Client: How does a small helical binder cover greasy leucines and methionines when arginines and lysines sit right beside them? That is the problem at this site on protein disulfide-isomerase from Rhynocoris fuscipes.

The target: MSTYSRHSSQTLPENWDKGAVTVLVASNFHSIAYDRQKHVLVKFYAPWCGQCRLMAPMYNQLGKMYRHREDIVIAKYDGSKNELPVYITGYPTLKLFRKGDNRVIDYTGPRKLRNLMAFINYFDQSEQSSLNVDDSRSRQSSDSRSRDNGCKGCIII

The starting minibinder: MFEEWVEDNKDMLKEMRKSVEKGDGEYTPEDLEIFGEYLEEALEIIIEYLEAIGDKELIKKLKKKYKKLFKMNEEIIEMSEEKSQ

Computed backbone of the complex, before any changes:
């Protein structure tokens, strides 16, 4: 692992929150990722990682698809320039910090736009089903708009 | 907004072309095929949303831009395969 990042803590970039993908560094990670009001998907990456660079256009588009949602954050964390705040075995690594309880859920599915959207929407849907966060998840999701309205309310295009 | 999608992917293709031309091994033909699959998937998703709001003119414009991106990617794949001979 690179020790360089740990010695010269990355300064928070001026435009960290202006783009479709929020930029996380060591100093803002906890306040953003563990915000109980939001689902926060974090891509842990390194600039020298080819698979990370190949994934970047898709991930940026993912951020654009959720830009209108104040309670969903699509974020990235450069592990080569910042201390790793969680256990990472390789790059890229995708972790969802779940709204409400901040449980950390690893995404291990295909790194494709539709699959990641389905992953996020699953947890967004489950959160609505359990409006009382004290384990009130009922599988009936009875009044979660029993209609599938995920496509019409998700995106500003 | 989808203009940004076109520009972002054009920039990525230019980066991949430079890498292949240098022969630095950063992007394999398989990586470029995967990128092509992403372009197609993203286009399908974007078109689904544009169809829902009825913006047929933007769909036509976007499909035309996609064909250019697709052609660029195919040219880079051919270049990459030739270099690995």

Consultant: It has to combine nonpolar packing with polar pairing, here through its first two helices and the loop between them. Every structure and binding effect we discuss is computed, not measured. Each step is compared with the incumbent, the best design so far, and substitutions always refer to the binder.

Client: Start with D31N, in helix 2. The aspartate hydrogen-bonds to the target's Q51 and rests against L54.

Consultant: Predicted binding is weaker, and the starting design stays. The variant has no reliable placement on the target. Asparagine keeps the shape, so the lost charge may matter.

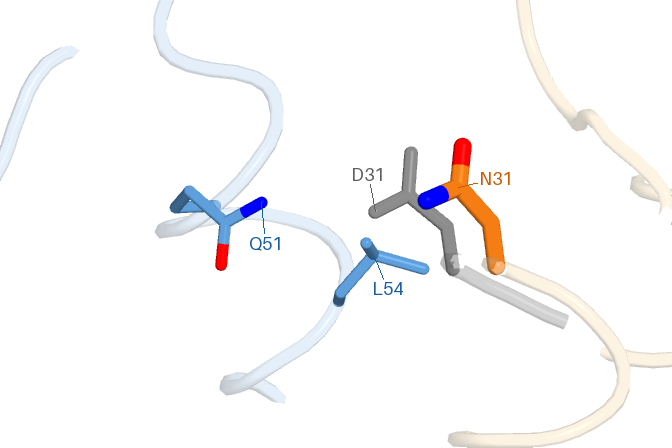
D31N beside target Q51 and L54, with the old side chain gray, the new one orange and target residues blue. Throughout, dashed lines are the polar contacts of just the one model drawn; the discussion ignores those that don't recur across predictions.

Client: What about E15K+D31Q+E41W? Besides changing D31, it replaces E15, which pairs with target R53, and E41, which touches target L113 and hydrogen-bonds to the backbone of L113 and R114.

Consultant: It comes out far behind in the prediction, with no trustworthy binding arrangement. Removing three acids facing a basic site is a plausible cause, but their effects cannot be separated.

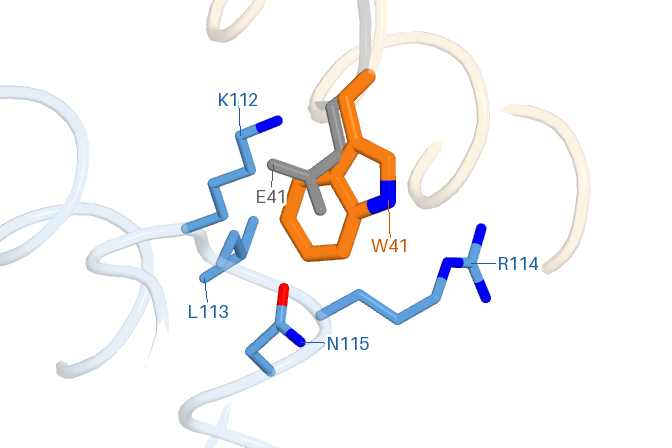
E41W overlaid on the earlier pose, near target K112, L113, R114 and N115.

Client: And N9L+I45W? N9 grazes target P57, while I45 sits against target L113, R114 and M117.

Consultant: Predicted binding is essentially unchanged, so neither is kept. L9 packs against target P57, and W45 reaches target M65 but leaves R114. Binder F35 and Y38 lose hold of that proline, so gains and losses may cancel.

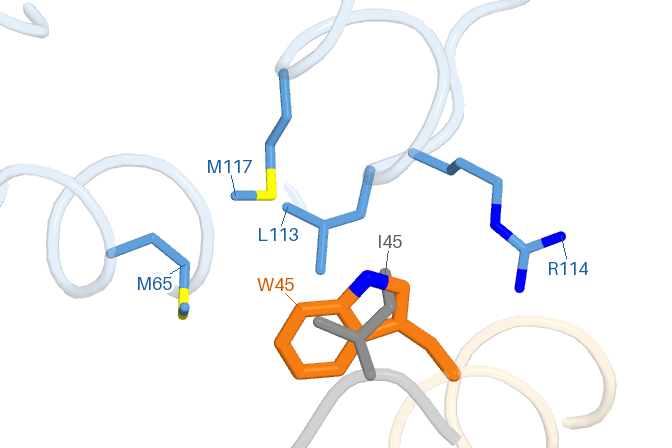
I45W among target M65, L113, R114 and M117.

Client: W5Y+E41V changes the helix 1 tryptophan lying on target Q61, plus the glutamate bonded to the target's backbone.

Consultant: Predicted binding is sharply reduced, and no convincing pose emerges. Valine's side chain cannot accept hydrogen bonds, which could explain it, though W5Y may contribute.

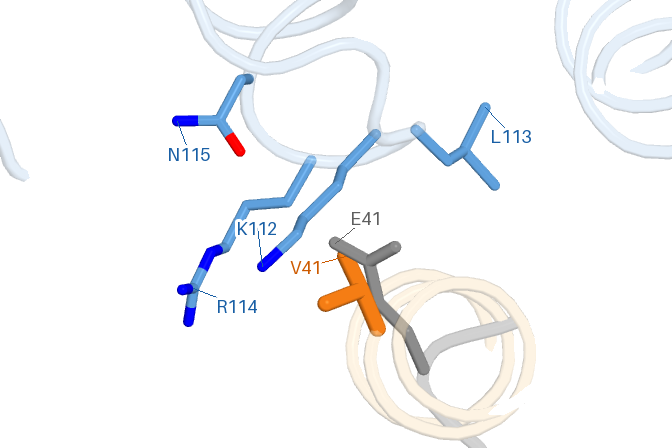
E41V near target K112, L113, R114 and N115.

Client: How does Y27W+I34Q fare? Y27, in the loop, hydrogen-bonds to target R53; I34, in helix 2, has no lasting contact.

Consultant: The modelled interface improves, making this the incumbent. W27 lies against target R53 and Q34 against L54, although binder E15 loses its salt bridge. The added packing probably outweighs the lost polar contacts, but neither substitution can claim the credit alone.

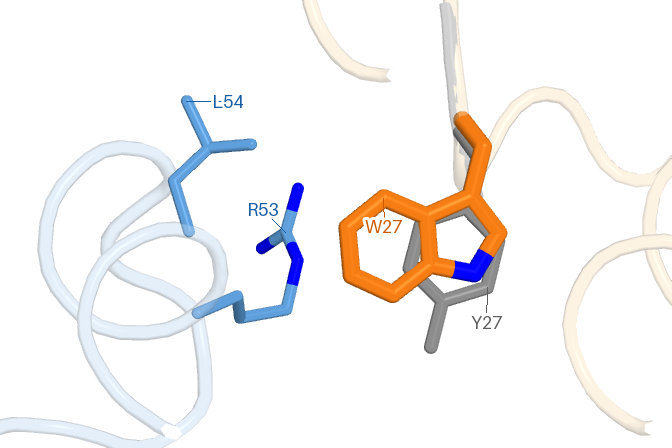
Y27W beside target R53 and L54, with the old binder overlaid on the new pose.

Client: Consider Q34W+E41M. Q34 now touches target L54, and E41 still holds the backbone of target L113 and R114.

Consultant: Predicted binding is much weaker, and the pair is dropped. The pose is uncertain. Methionine offers length without a carboxylate, again suggesting that the acid matters, though tryptophan's bulk could also interfere.

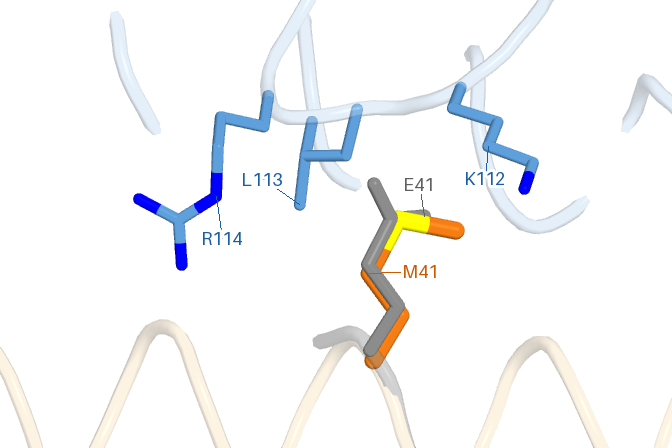
E41M overlaid on the earlier pose, near target K112, L113 and R114.

Client: What happens with D31E+Y49W? D31 touches target L54, and Y49 covers target M65 and M117.

Consultant: The prediction is about level, so the incumbent stays. E31 keeps both the charge and the contact, while W49 makes no steady contact. The contacts do not explain why that loss costs so little.

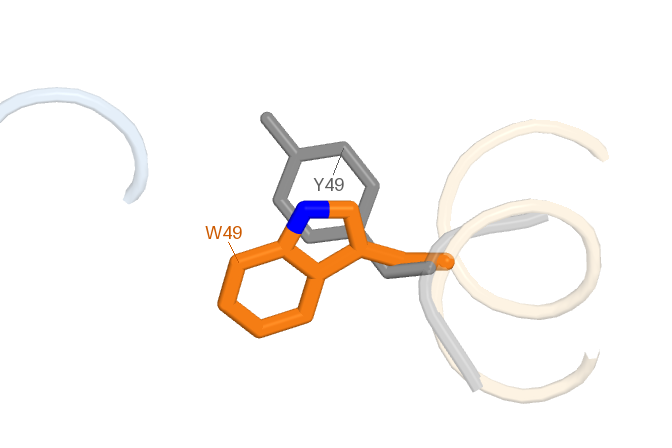
Y49W, with the old binder overlaid on the new pose and no target residue close enough to draw.

Client: Q34Y+Y38L+E41Y runs along helix 2. On the target, Q34 meets L54, Y38 meets P57 and M58, and E41 bonds to the backbone.

Consultant: This step falls far behind in the prediction, without a dependable pose. As in every variant that removes the acid at 41, other substitutions share the suspicion.

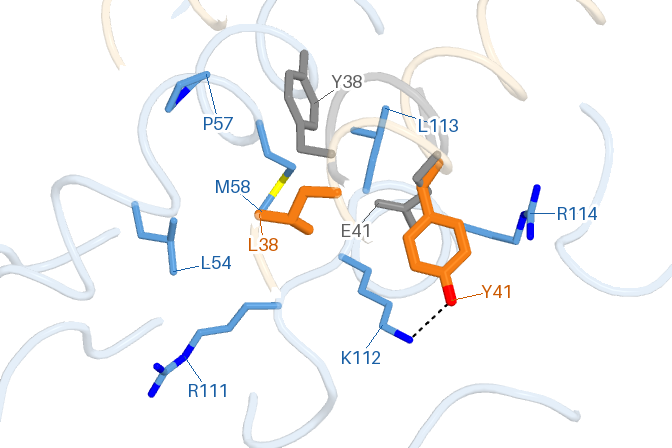
Y38L+E41Y with target L54, P57, M58, R111, K112, L113 and R114.

Client: And E41D alone? It shortens the side chain bonded to target L113 and R114 by one carbon.

Consultant: Predicted binding is much stronger, and E41D is carried forward. Aspartate keeps both backbone hydrogen bonds, packs against target K112 and adds a salt bridge to R114. The shorter reach seems to seat the carboxylate better. Other contacts shift too: binder M12 gains target R53 and L54, while binder Y38 leaves target P57 and M58.

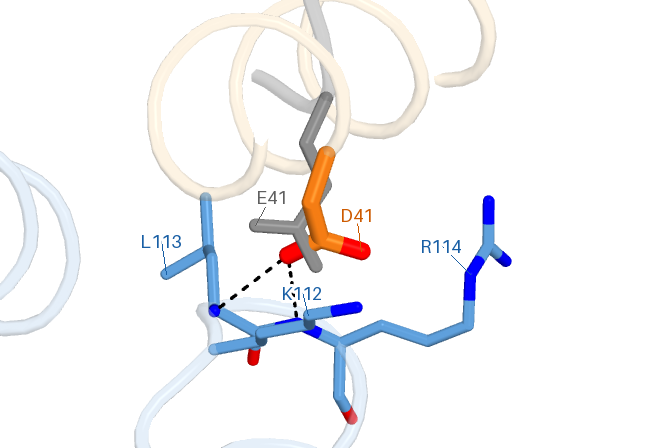
E41D beside target K112, L113 and R114.

Client: Take Y38F+E44F+E48Y. Y38 now touches target L54, M55, R111 and K112, and both glutamates form salt bridges with target R114.

Consultant: The modelled interface deteriorates badly, so the incumbent stands. F38 loses target R111, F44 merely leans on R114, and Y48 finds no steady partner. Losing two salt bridges is the likeliest cause, although the missing tyrosine hydroxyl may count.

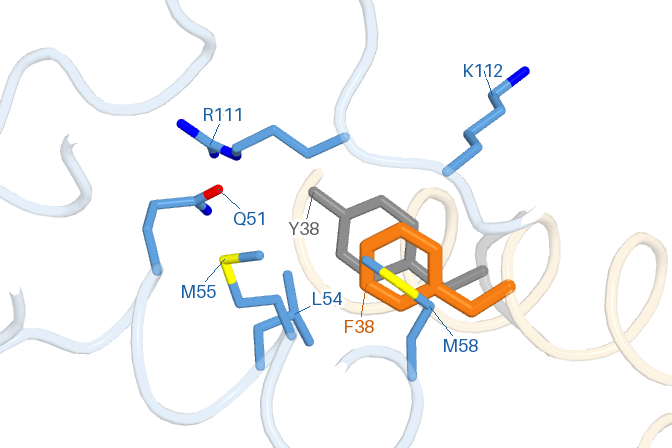
Y38F among target Q51, L54, M55, M58, R111 and K112.

Client: What of A42S+I45V? Both old residues touch target L113, and I45 also touches R114.

Consultant: The pair comes out ahead in the prediction and joins the incumbent. S42 and V45 keep the same partners, so the contacts offer no clear explanation. A subtly better fit is possible.

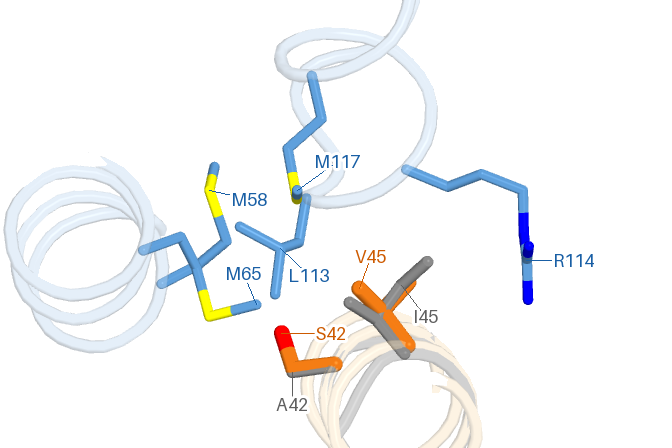
A42S+I45V near target M58, M65, L113, R114 and M117.

Client: I76T+M79L changes two helix 3 residues, neither in regular contact with the target.

Consultant: Predicted binding hardly moves, and neither is retained. The replacements make no lasting contact either, presumably because this helix lies outside the interface.

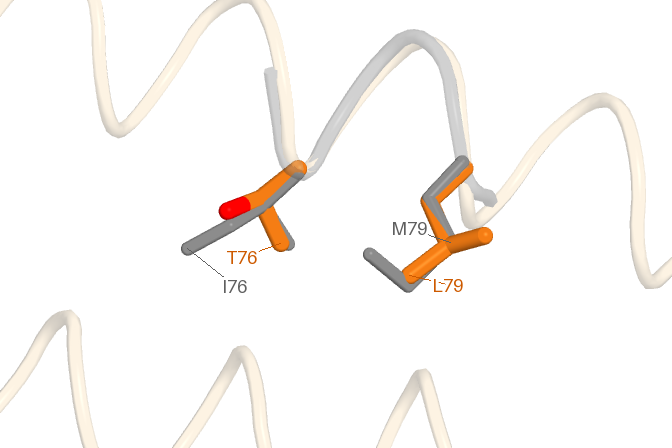
I76T+M79L, with no target residue near enough to show.

Client: How about W27Y+F35Y+V45I? On the target, W27 covers G50, R53 and L54, F35 touches L54, and V45 meets L113 and R114.

Consultant: Predicted binding is reduced, so all three are dropped. Y27 hydrogen-bonds to target R53 and touches L54 but loses G50; Y35 and I45 keep their predecessors' partners. This step undoes parts of two earlier gains, which may explain it, without isolating either.

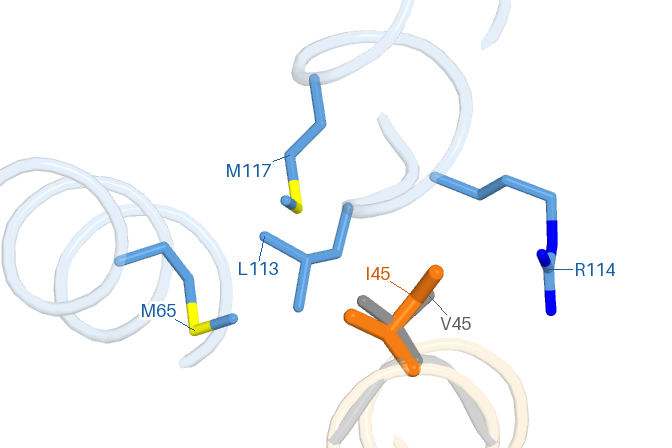
V45I among target M65, L113, R114 and M117.

Client: And M12L+Y38I+E74Q? M12 touches target R53 and L54, Y38 touches target L54, M55 and K112, and E74, in helix 3, has no steady partner.

Consultant: Predicted binding is improved, and all three are kept. L12 settles on target P57 and I38 on M58, while binder Q34 regains target L54 and binder D8 loses a salt bridge to target K64. Q74 stays out of contact, so compact nonpolar side chains suiting this patch is a reasonable, unproven reading.

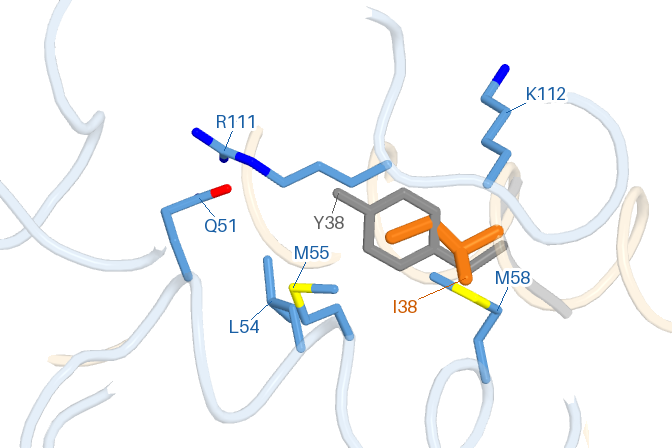
Y38I with target Q51, L54, M55, M58, R111 and K112.

Client: What does M16I+K22E+L58E do? M16 only brushes target L54; binder K22 and L58 make no sustained contact.

Consultant: It roughly ties with the incumbent in the prediction and is not adopted. I16 still skims target L54, and both glutamates remain out of contact. Binder D31 gains a hydrogen bond to target Q51 as Q34 loses its packing, perhaps an even trade.

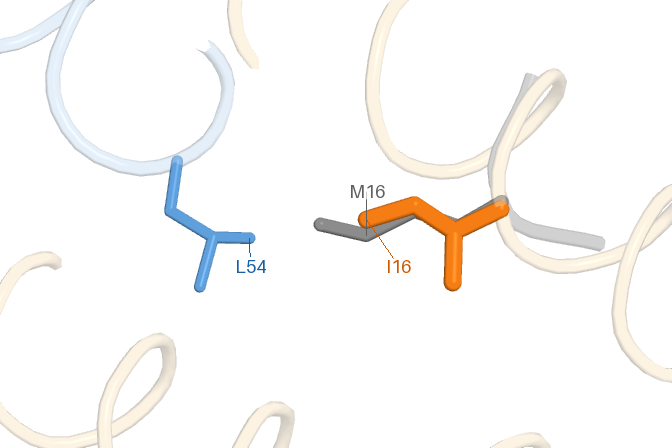
M16I beside target L54.

Client: Which design is best overall?

Consultant: The one carrying M12L+Y27W+I34Q+Y38I+E41D+A42S+I45V+E74Q. Its predicted binding is far stronger than the starting design's, and its interface is modelled with confidence.

Its sequence: MFEEWVEDNKDLLKEMRKSVEKGDGEWTPEDLEQFGEILEDSLEVIIEYLEAIGDKELIKKLKKKYKKLFKMNQEIIEMSEEKSQ

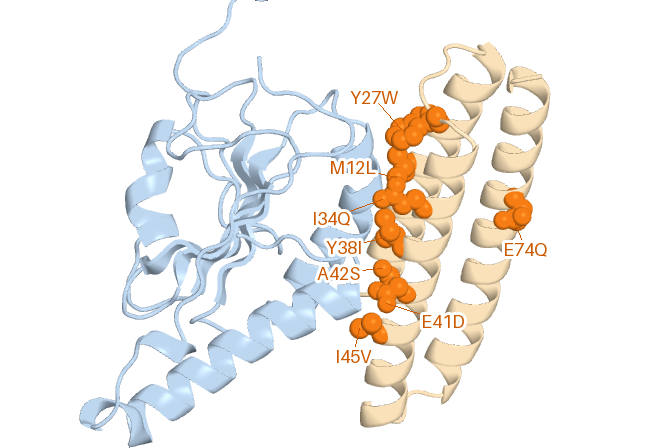
The whole final complex, with the target pale blue, the binder pale orange and side chains that differ from the start as orange spheres.

Client: So what does this target want from a binder?

Consultant: Most clearly, the predictions favor aspartate at binder position 41, bonding to the backbone of target L113 and R114. They also favor acids around the basic residues: binder E44 and E48 for target R114, E37 for K112, E4 for K64, and E15 and E26 for R53.

For packing, they favor a broad ring at binder position 27, over target G50, R53 and L54, and compact nonpolar side chains at 12, 38 and 45, against target P57, M58 and L113 respectively. Glutamine at 34, bonding to target Q51, and serine at 42 complete the surface. These choices all come from combined substitutions, so each is less certain than D41.

The predictions argue against neutralizing binder D31, replacing the acid at 41 with a hydrophobic or aromatic residue, or trading the acids at 44 and 48 for rings, though only the first is seen in isolation.